A binder for this site on the RNA pyrophosphohydrolase of Rickettsiales must satisfy two kinds of chemistry at once. Aromatic and aliphatic side chains from the target's helices and strands lie beside charged and polar groups, so the binder has to cover nonpolar surface without leaving charges stripped of water and unpaired. The candidate is a helical minibinder of 91 residues, followed here through a ranked series of variants. Every verdict on binding, like every structure described, comes from a computed prediction of the interface and not from measurement.

Target sequence: MSDLYRLGIGIMMINQNDQVFVAERIKPKGAWQMPQGGIDKNESPKKALYREAMEEMGTNNFSIITESKNWYQYDFPLIYQNKWFNGKYRGQKQKWFLLKFLGDDNEININLYTPEFADWKWIDINKLENIIVDFKKSMYKKFQMNLRK

Starting binder sequence: PKEILNEYLEALDEVEKVLENNGSDEEKEKAGERFLKAAKNVGENLGLENDFEFAMIVLKIAFGVKFKEEEDKAKFLEFLREHKEEVSKRL

Predicted starting complex, target first:
Amino acid sequence: MSDLYRLGIGIMMINQNDQVFVAERIKPKGAWQMPQGGIDKNESPKKALYREAMEEMGTNNFSIITESKNWYQYDFPLIYQNKWFNGKYRGQKQKWFLLKFLGDDNEININLYTPEFADWKWIDINKLENIIVDFKKSMYKKFQMNLRK
Amino acid sequence: PKEILNEYLEALDEVEKVLENNGSDEEKEKAGERFLKAAKNVGENLGLENDFEFAMIVLKIAFGVKFKEEEDKAKFLEFLREHKEEVSKRL
């Protein structure tokens, strides 16, 4: 199997009401996620952020609060490794961006390009239970390392 | 550093108590403000002020204290208690 990882970025965008942007994939139905996309050849993660935000959400009207220093790596499930991206990749490596949305909801347009999403909404951060687990593990490791110095 | 983490843990205790006692919106806001101040001190003294993962946890706690549904309260308290335990292990 491939040992290559697809380079990408993830977007956590927060509005003025402290809610997080999520979108429903066209397939499968019911699959809600924060926007994510690949990094093109010779493209920096920040350049990919602005391109993916325009493609996925139809807006760049935000400020960047912070960018992860870590790449968050995961392998695709084995049954999909030969299917997704023609079997080119074992999994993904993603940098994550925390964004503050500065616009109004009417600026969001998931249909501006070839749609990847069927719907979008703002949700309370308390509904994002699963994605935080990996971030917590990384943060606790930094806590311990910095305390031991 | 231990003093900074002890205040951080005390601020988390206050957030937990306010929610367990069904505190007023004012009490929740006050607990959130104490927590943000303690979190800022942790960030500055442990080199985490621009750390994405730390910011995510801080935002979840600071925004989560404003939850509107009872099921969110129970899950938030579980998250909060787990976070306190993990930080305490590193003291």
């Amino acid at each position: 199997m491939s040992d290559l990882y697809r380079l990408g970025i993830g977007i956590m965008m927060i509005n003025q009401n402290d809610q997080v942007f999520v979108a429903e994939r066209i397939k499968p139905k019911g699959a809600w996620q924060m926007p994510q996309g690949g990094i093109d050849k010779n493209e920096s993660p920040k350049k990919a952020l602005y391109r993916e935000a325009m493609e996925e959400m139809g807006t760049n009207n935000f400020s960047i609060i912070t960018e992860s220093k870590n790449w968050y790596q995961y392998d695709f499930p084995l049954i999909y490794q030969n299917k997704w991206f023609n079997g080119k990749y074992r999994g993904q490596k993603q940098k994550w961006f925390l964004l503050k949305f500065l616009g109004d909801d009417n600026e969001i347009n998931i249909n501006l390009y070839t749609p990847e999403f069927a719907d979008w909404k703002w949700i309370d951060i308390n509904k994002l239970e699963n994605i935080i687990v990996d971030f917590k593990k990384s943060m606790y490791k930094k806590f311990q390392m910095n305390l031991r110095k | 550093p231990k003093e900074i983490l002890n205040e951080y843990l005390e601020a988390l205790d206050e957030v937990e108590k306010v929610l367990e006692n069904n505190g007023s919106d004012e009490e929740k806001e006050k607990a959130g403000e104490r927590f943000l101040k303690a979190a800022k001190n942790v960030g500055e003294n442990l080199g985490l002020e621009n750390d994405f993962e730390f910011a995510m946890i801080v935002l979840k706690i600071a925004f989560g204290v404003k939850f509107k549904e009872e099921e969110d309260k129970a899950k938030f308290l579980e998250f909060l208690r787990e976070h306190k335990e993990e930080v305490s292990k590193r003291l």

In the starting model, the binder's helix 3 lies across the target's strands and helices, flanked by contacts from helices 2 and 4. Each design is made from and compared with the baseline, the best design so far.

Swap in Phe54Tyr and the binder is predicted to bind about as well as the baseline. On helix 3, phenylalanine rests against the target's Met139 and Phe143, and tyrosine keeps both partners. The shared ring appears to do the work, with the added hydroxyl merely tolerated. Phe54 stays.

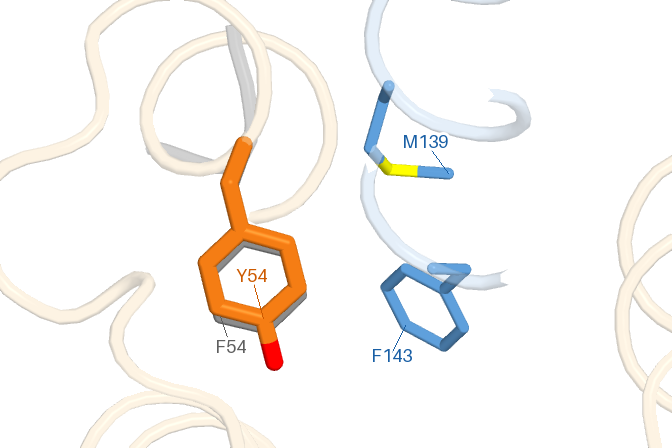
Phe54Tyr, with the old side chain in gray, the new one in orange and the target's Met139 and Phe143 in blue. Each close-up shows one of several predicted models, with close polar atoms joined by dashes; only those that persist from model to model count as bonds in the text.

If Glu69Tyr is introduced, the computed verdict is essentially no change. This loop glutamate forms a salt bridge with the target's Lys127, whereas tyrosine finds no lasting partner. Elsewhere, the binder's Leu46 and Leu59 gain contact with the target's Asn146 and Ile125, respectively. The bridge seems dispensable, or its loss is offset, and the baseline stands.

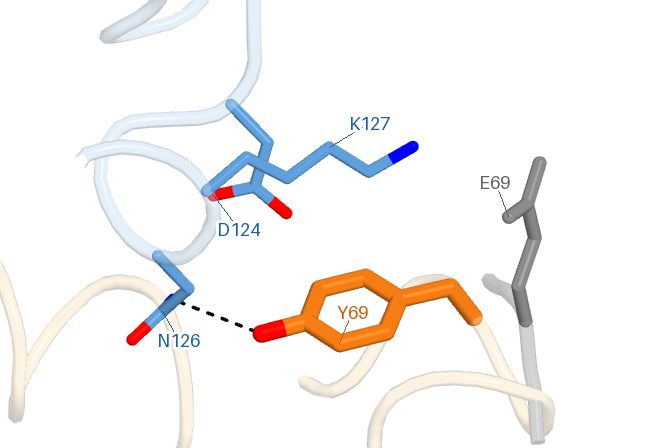
Glu69Tyr, shown with the target's Asp124, Asn126 and Lys127.

Phe54Ser is expected to weaken the complex. Serine is small and polar, a poor replacement for the ring that covers the target's Met139 and Phe143. The variant cannot be placed reliably, but the contrast with tyrosine suggests that this position accepts a hydroxyl provided the bulky ring remains. Phe54 is kept.

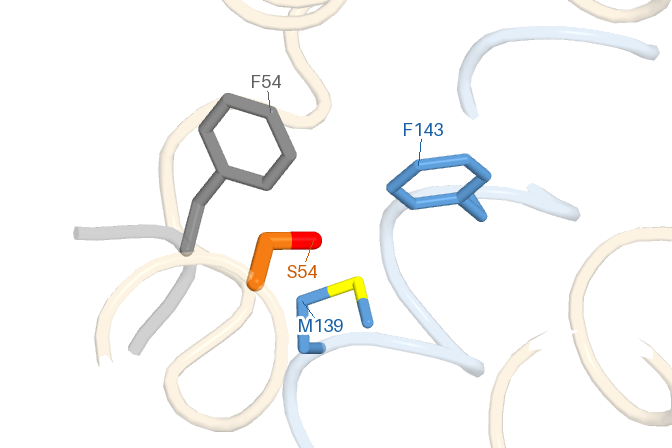
Phe54Ser laid onto the earlier design's pose, with the target's Met139 and Phe143.

With Phe52Leu, the binder ends up weaker in the prediction. Phe52, early in helix 3, nestles among the target's Thr66, Ser68, Trp96, Phe97, Leu98 and Phe135. The leucine design has no dependable bound geometry, so the reason is an inference: a smaller, branched side chain probably cannot match a flat ring in these aromatic surroundings. The substitution is dropped.

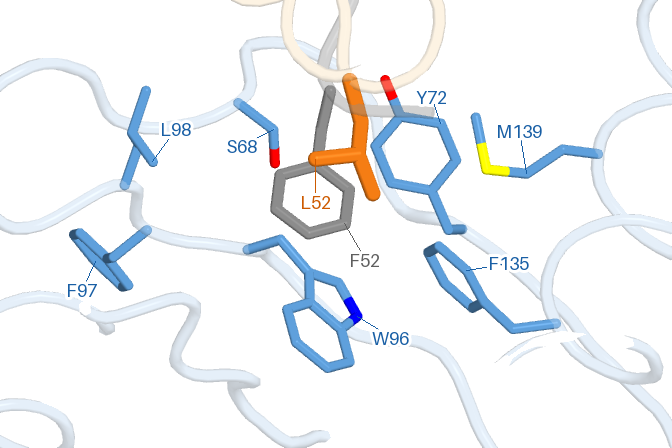
Phe52Leu among target residues including Trp96, Phe97, Leu98 and Phe135.

If Glu69Asp is introduced, the predicted verdict is impairment. Aspartate keeps the charge that pairs with the target's Lys127 but is one methylene shorter, and the variant's placement is uncertain. Since tyrosine gives up that salt bridge without evident cost, the contacts do not explain this result. Glu69 remains.

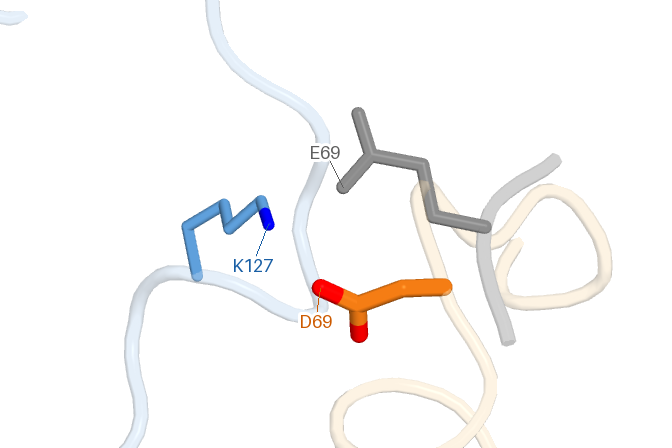
Glu69Asp superimposed on the earlier design's pose, with the target's Lys127.

Leu46Phe is expected to loosen the complex. From helix 2, leucine fits against the target's Phe143 and Leu147 while its backbone hydrogen-bonds to Asn146. No trustworthy arrangement emerges for phenylalanine, whose larger, rigid ring may not fit the same space. The baseline keeps Leu46.

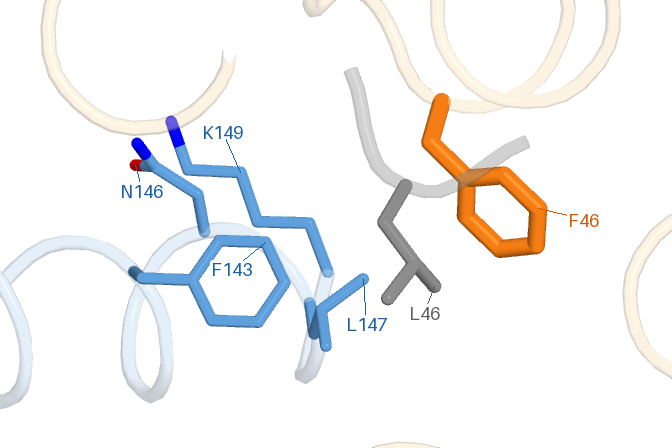
Leu46Phe beside the target's Phe143, Asn146, Leu147 and Lys149.

Swap in Lys60Val and the modelled binding is weaker. Although charged, this helix 3 lysine lies against two nonpolar target residues, Ile125 and Ile132, a role its long hydrocarbon stem allows. Valine may lack the reach and is less at home in a helix, though its own contacts cannot be assigned with confidence. Lys60 is retained.

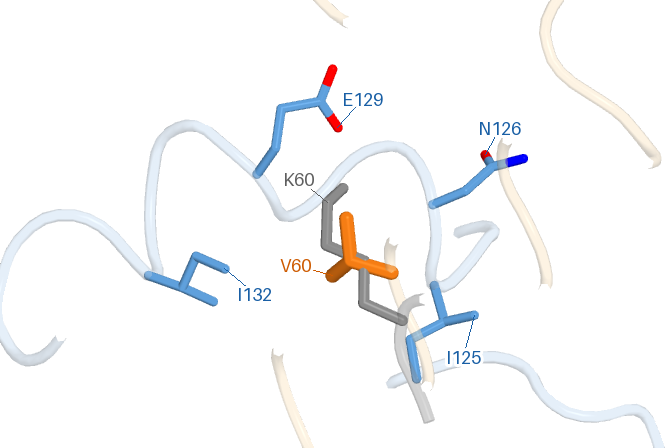
Lys60Val with the target's Ile125, Asn126, Glu129 and Ile132.

If Met56Val is introduced, the computed verdict is a large improvement. Methionine on helix 3 touches the target's Met12, Ile132 and Phe135, while valine touches only Met12. Its neighbours also adjust: Leu59 exchanges the target's Leu98 for Asp18 and Ile125, and Lys60 gains a backbone hydrogen bond with the target's Asn126. Meanwhile Glu53 loses its salt bridge to the target's Lys142, and Ile57 leaves the target's Lys136. A compact side chain may let the helix settle more comfortably, but these mixed changes do not account for the size of the gain. This design becomes the baseline.

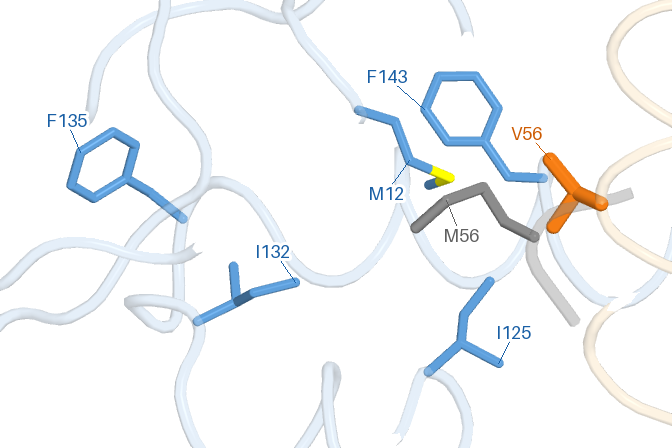
Met56Val among target residues including Met12, Ile132 and Phe135.

Arg90Leu is expected to strengthen the complex. Arg90, on helix 4, meets the target's Tyr140 in the starting model but has no steady partner in the current baseline. Leucine settles against the target's Phe143, Gln144 and Leu147, plausibly extending the buried nonpolar surface. Elsewhere, Phe52 reaches the target's Glu67, Glu53 touches the target's Ser138 and recovers its salt bridge, and Lys60 loses its backbone hydrogen bond. Leu90 is carried forward with Val56.

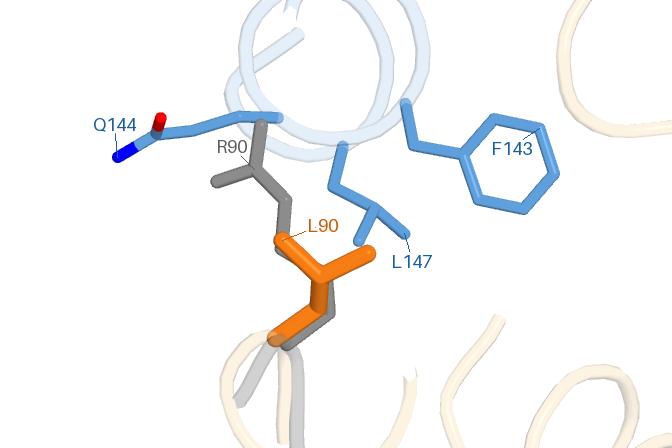
Arg90Leu, with the old binder laid onto the new pose beside the target's Phe143, Gln144 and Leu147.

Swap in Glu53Trp and the binder is predicted to end up far weaker. This helix 3 glutamate hydrogen-bonds to the target's Tyr72, pairs with Lys142 and lies against Phe135, Ser138 and Met139. Tryptophan yields no reliable bound structure. It probably suffers both from its bulk and from lacking the carboxylate that serves those polar partners. Glu53 stays.

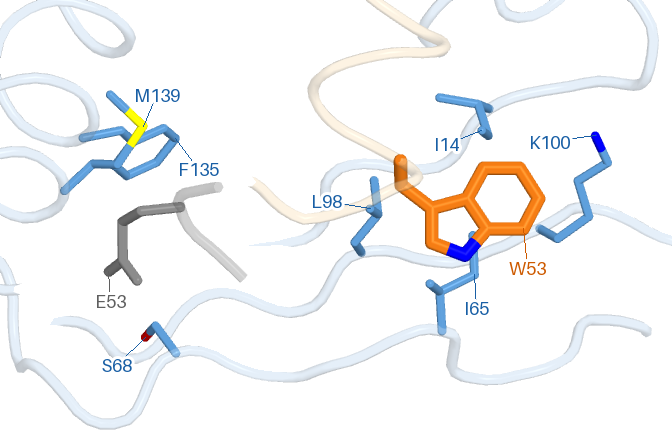
Glu53Trp laid onto the earlier design's pose, with target residues including Ser68, Leu98, Phe135 and Met139.

If Leu59Tyr is introduced, the modelled verdict is severe impairment. Leucine on helix 3 contacts the target's Ile14, Asp18 and Ile125; tyrosine keeps Ile14 but otherwise meets Ile65 and Leu98. Contacts shift elsewhere too, with Glu53 gaining the target's Asn70 but losing Met139, and Phe63 leaving the target's Asp124. The larger ring may disturb how the whole helix sits. Leu59 is kept.

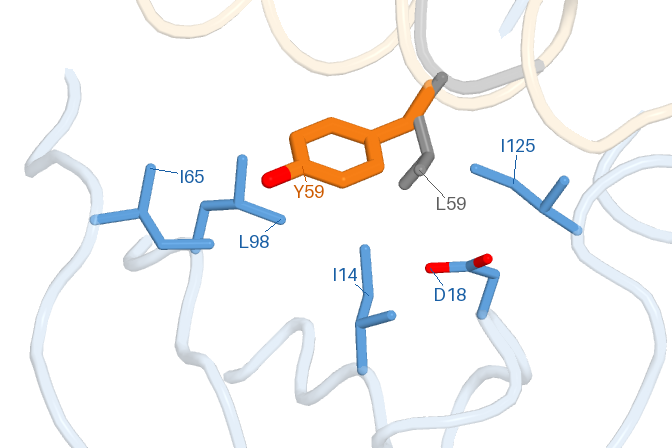
Leu59Tyr with the target's Ile14, Asp18, Ile65, Leu98 and Ile125.

Phe63Lys is expected to tighten the complex. Late in helix 3, phenylalanine lies against the target's Asp18, Asp124 and Ile125. Lysine preserves those contacts and adds a hydrogen bond to the backbone of the target's Asn17, and its positive charge likely suits the two aspartates better than a ring does. In addition, Lys60 regains its backbone hydrogen bond, Phe67 meets the target's Asp124, and the binder's Asp72 no longer sits close to that like charge. Lys63 joins the baseline.

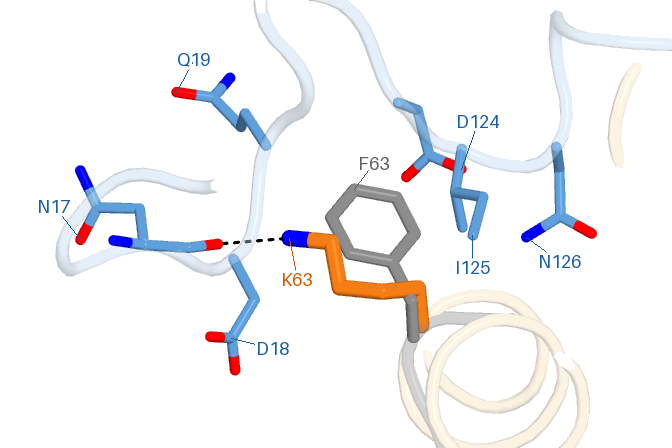
Phe63Lys among target residues including Asn17, Asp18, Asp124 and Ile125.

With Leu48Met, predicted binding ends up much like that of the baseline. Either side chain reaches from the loop after helix 2 to the target's Lys142 and Phe143. A new backbone hydrogen bond from the binder's Gly47 to the target's Asn146 brings no clear advantage, and Leu48 stays.

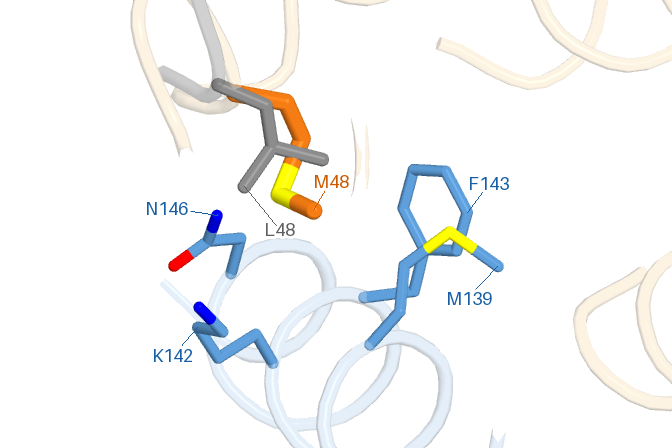
Leu48Met beside the target's Met139, Lys142, Phe143 and Asn146.

If Leu48Phe is introduced, the computed verdict is again little change. The ring covers the same target residues, Lys142 and Phe143. This loop position appears to accept sizeable nonpolar side chains of varied shape, in contrast to nearby Leu46. The baseline is unchanged.

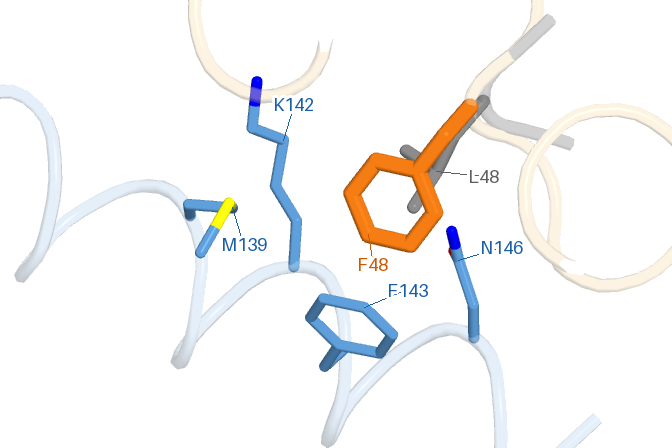
Leu48Phe beside the target's Met139, Lys142, Phe143 and Asn146.

Glu53Arg is expected to weaken the complex greatly. The hydrogen bond to the target's Tyr72 and the salt bridge with Lys142 disappear; arginine instead pairs with Glu129 and touches Ile125 and Met139. The binder's Asp51, Val56 and Phe79 also lose packing contacts. Together with the tryptophan result, this suggests a need for an acid here that a salt bridge elsewhere cannot meet. Glu53 is retained.

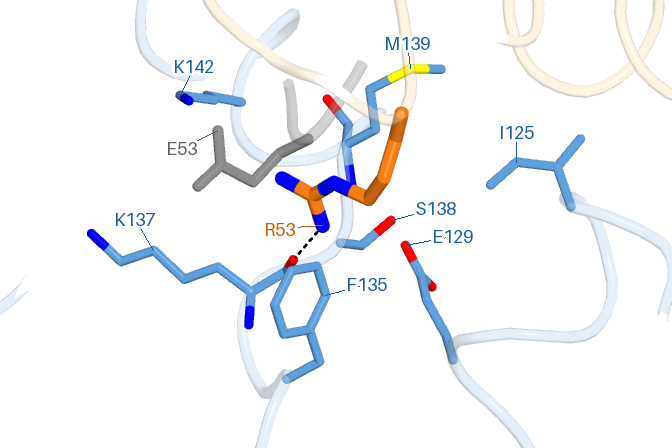
Glu53Arg with target residues including Ile125, Glu129, Met139 and Lys142.

Swap in Ala62Lys and the prediction is a stronger binder. Alanine on helix 3 makes no lasting contact, whereas lysine reaches the target's Asp18 to form a salt bridge. No other contact changes, so the new ion pair is the likely source of the gain. Lys62 enters the baseline.

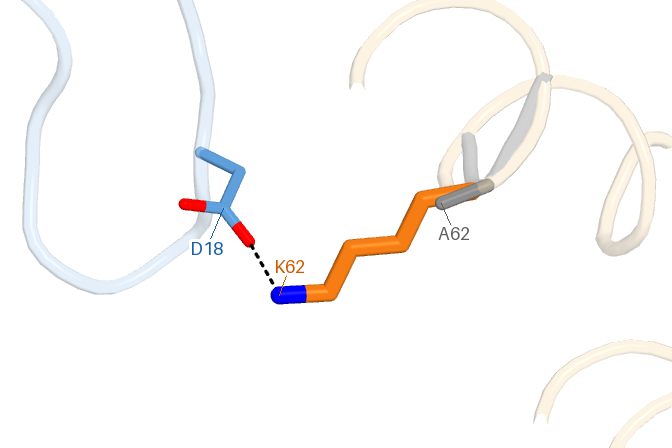
Ala62Lys with the target's Asp18.

If Phe79Val is introduced, modelled binding is about the same. The helix 4 phenylalanine leans on the target's Lys136, while valine has no steady partner. Glu53 gains hydrogen bonds to the target's Asn70 and Ser138, and some packing by Leu46, Phe52 and Glu53 is lost. The ring's contact seems minor or compensated, and the substitution is not adopted.

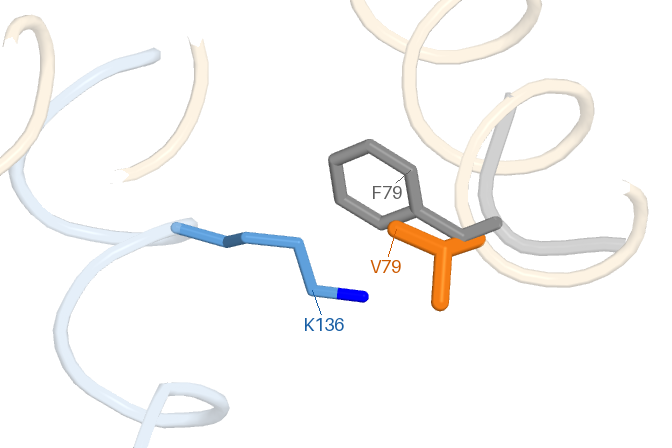
Phe79Val with the target's Lys136.

The best design overall combines Met56Val, Ala62Lys, Phe63Lys and Arg90Leu. It is predicted to bind far better than the starting design, and its interface is modelled with confidence.

Final binder sequence: PKEILNEYLEALDEVEKVLENNGSDEEKEKAGERFLKAAKNVGENLGLENDFEFAVIVLKIKKGVKFKEEEDKAKFLEFLREHKEEVSKLL

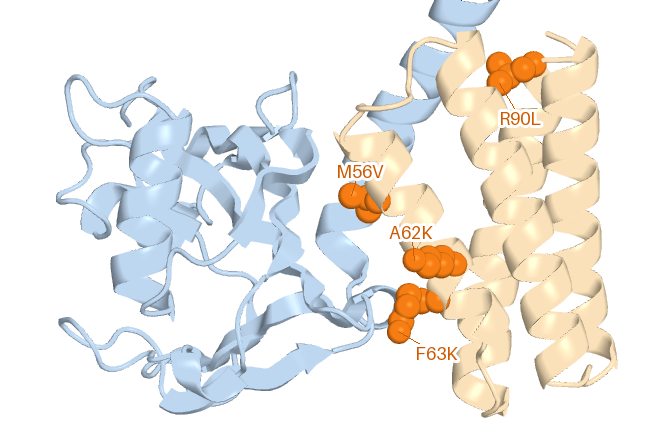
The whole final complex, with the target in pale blue, the binder in pale orange and the side chains that differ from the start as orange spheres.

For this target, the predictions favor an interface carried by the binder's helix 3. They prefer aromatic rings at positions 52 and 54, a compact valine at 56, leucine at 59 and a long side chain such as lysine at 60. Charge is favored where it has a specific partner: glutamate at 53 for the target's Tyr72 and Lys142, and lysines at 62 and 63 for the acidic region around the target's Asp18 and Asp124. On the flanking helices, leucines at 46 and 90 suit the target's Phe143 and Leu147. Binder positions 48 and 79 allow some latitude among nonpolar residues, while 69 tolerates tyrosine but not aspartate. The changes predicted to cost most are replacing the acid at 53 with tryptophan or arginine and placing tyrosine at 59. Removing the ring at 52 or 54, shortening 60 to valine and enlarging 46 to phenylalanine are also disfavored.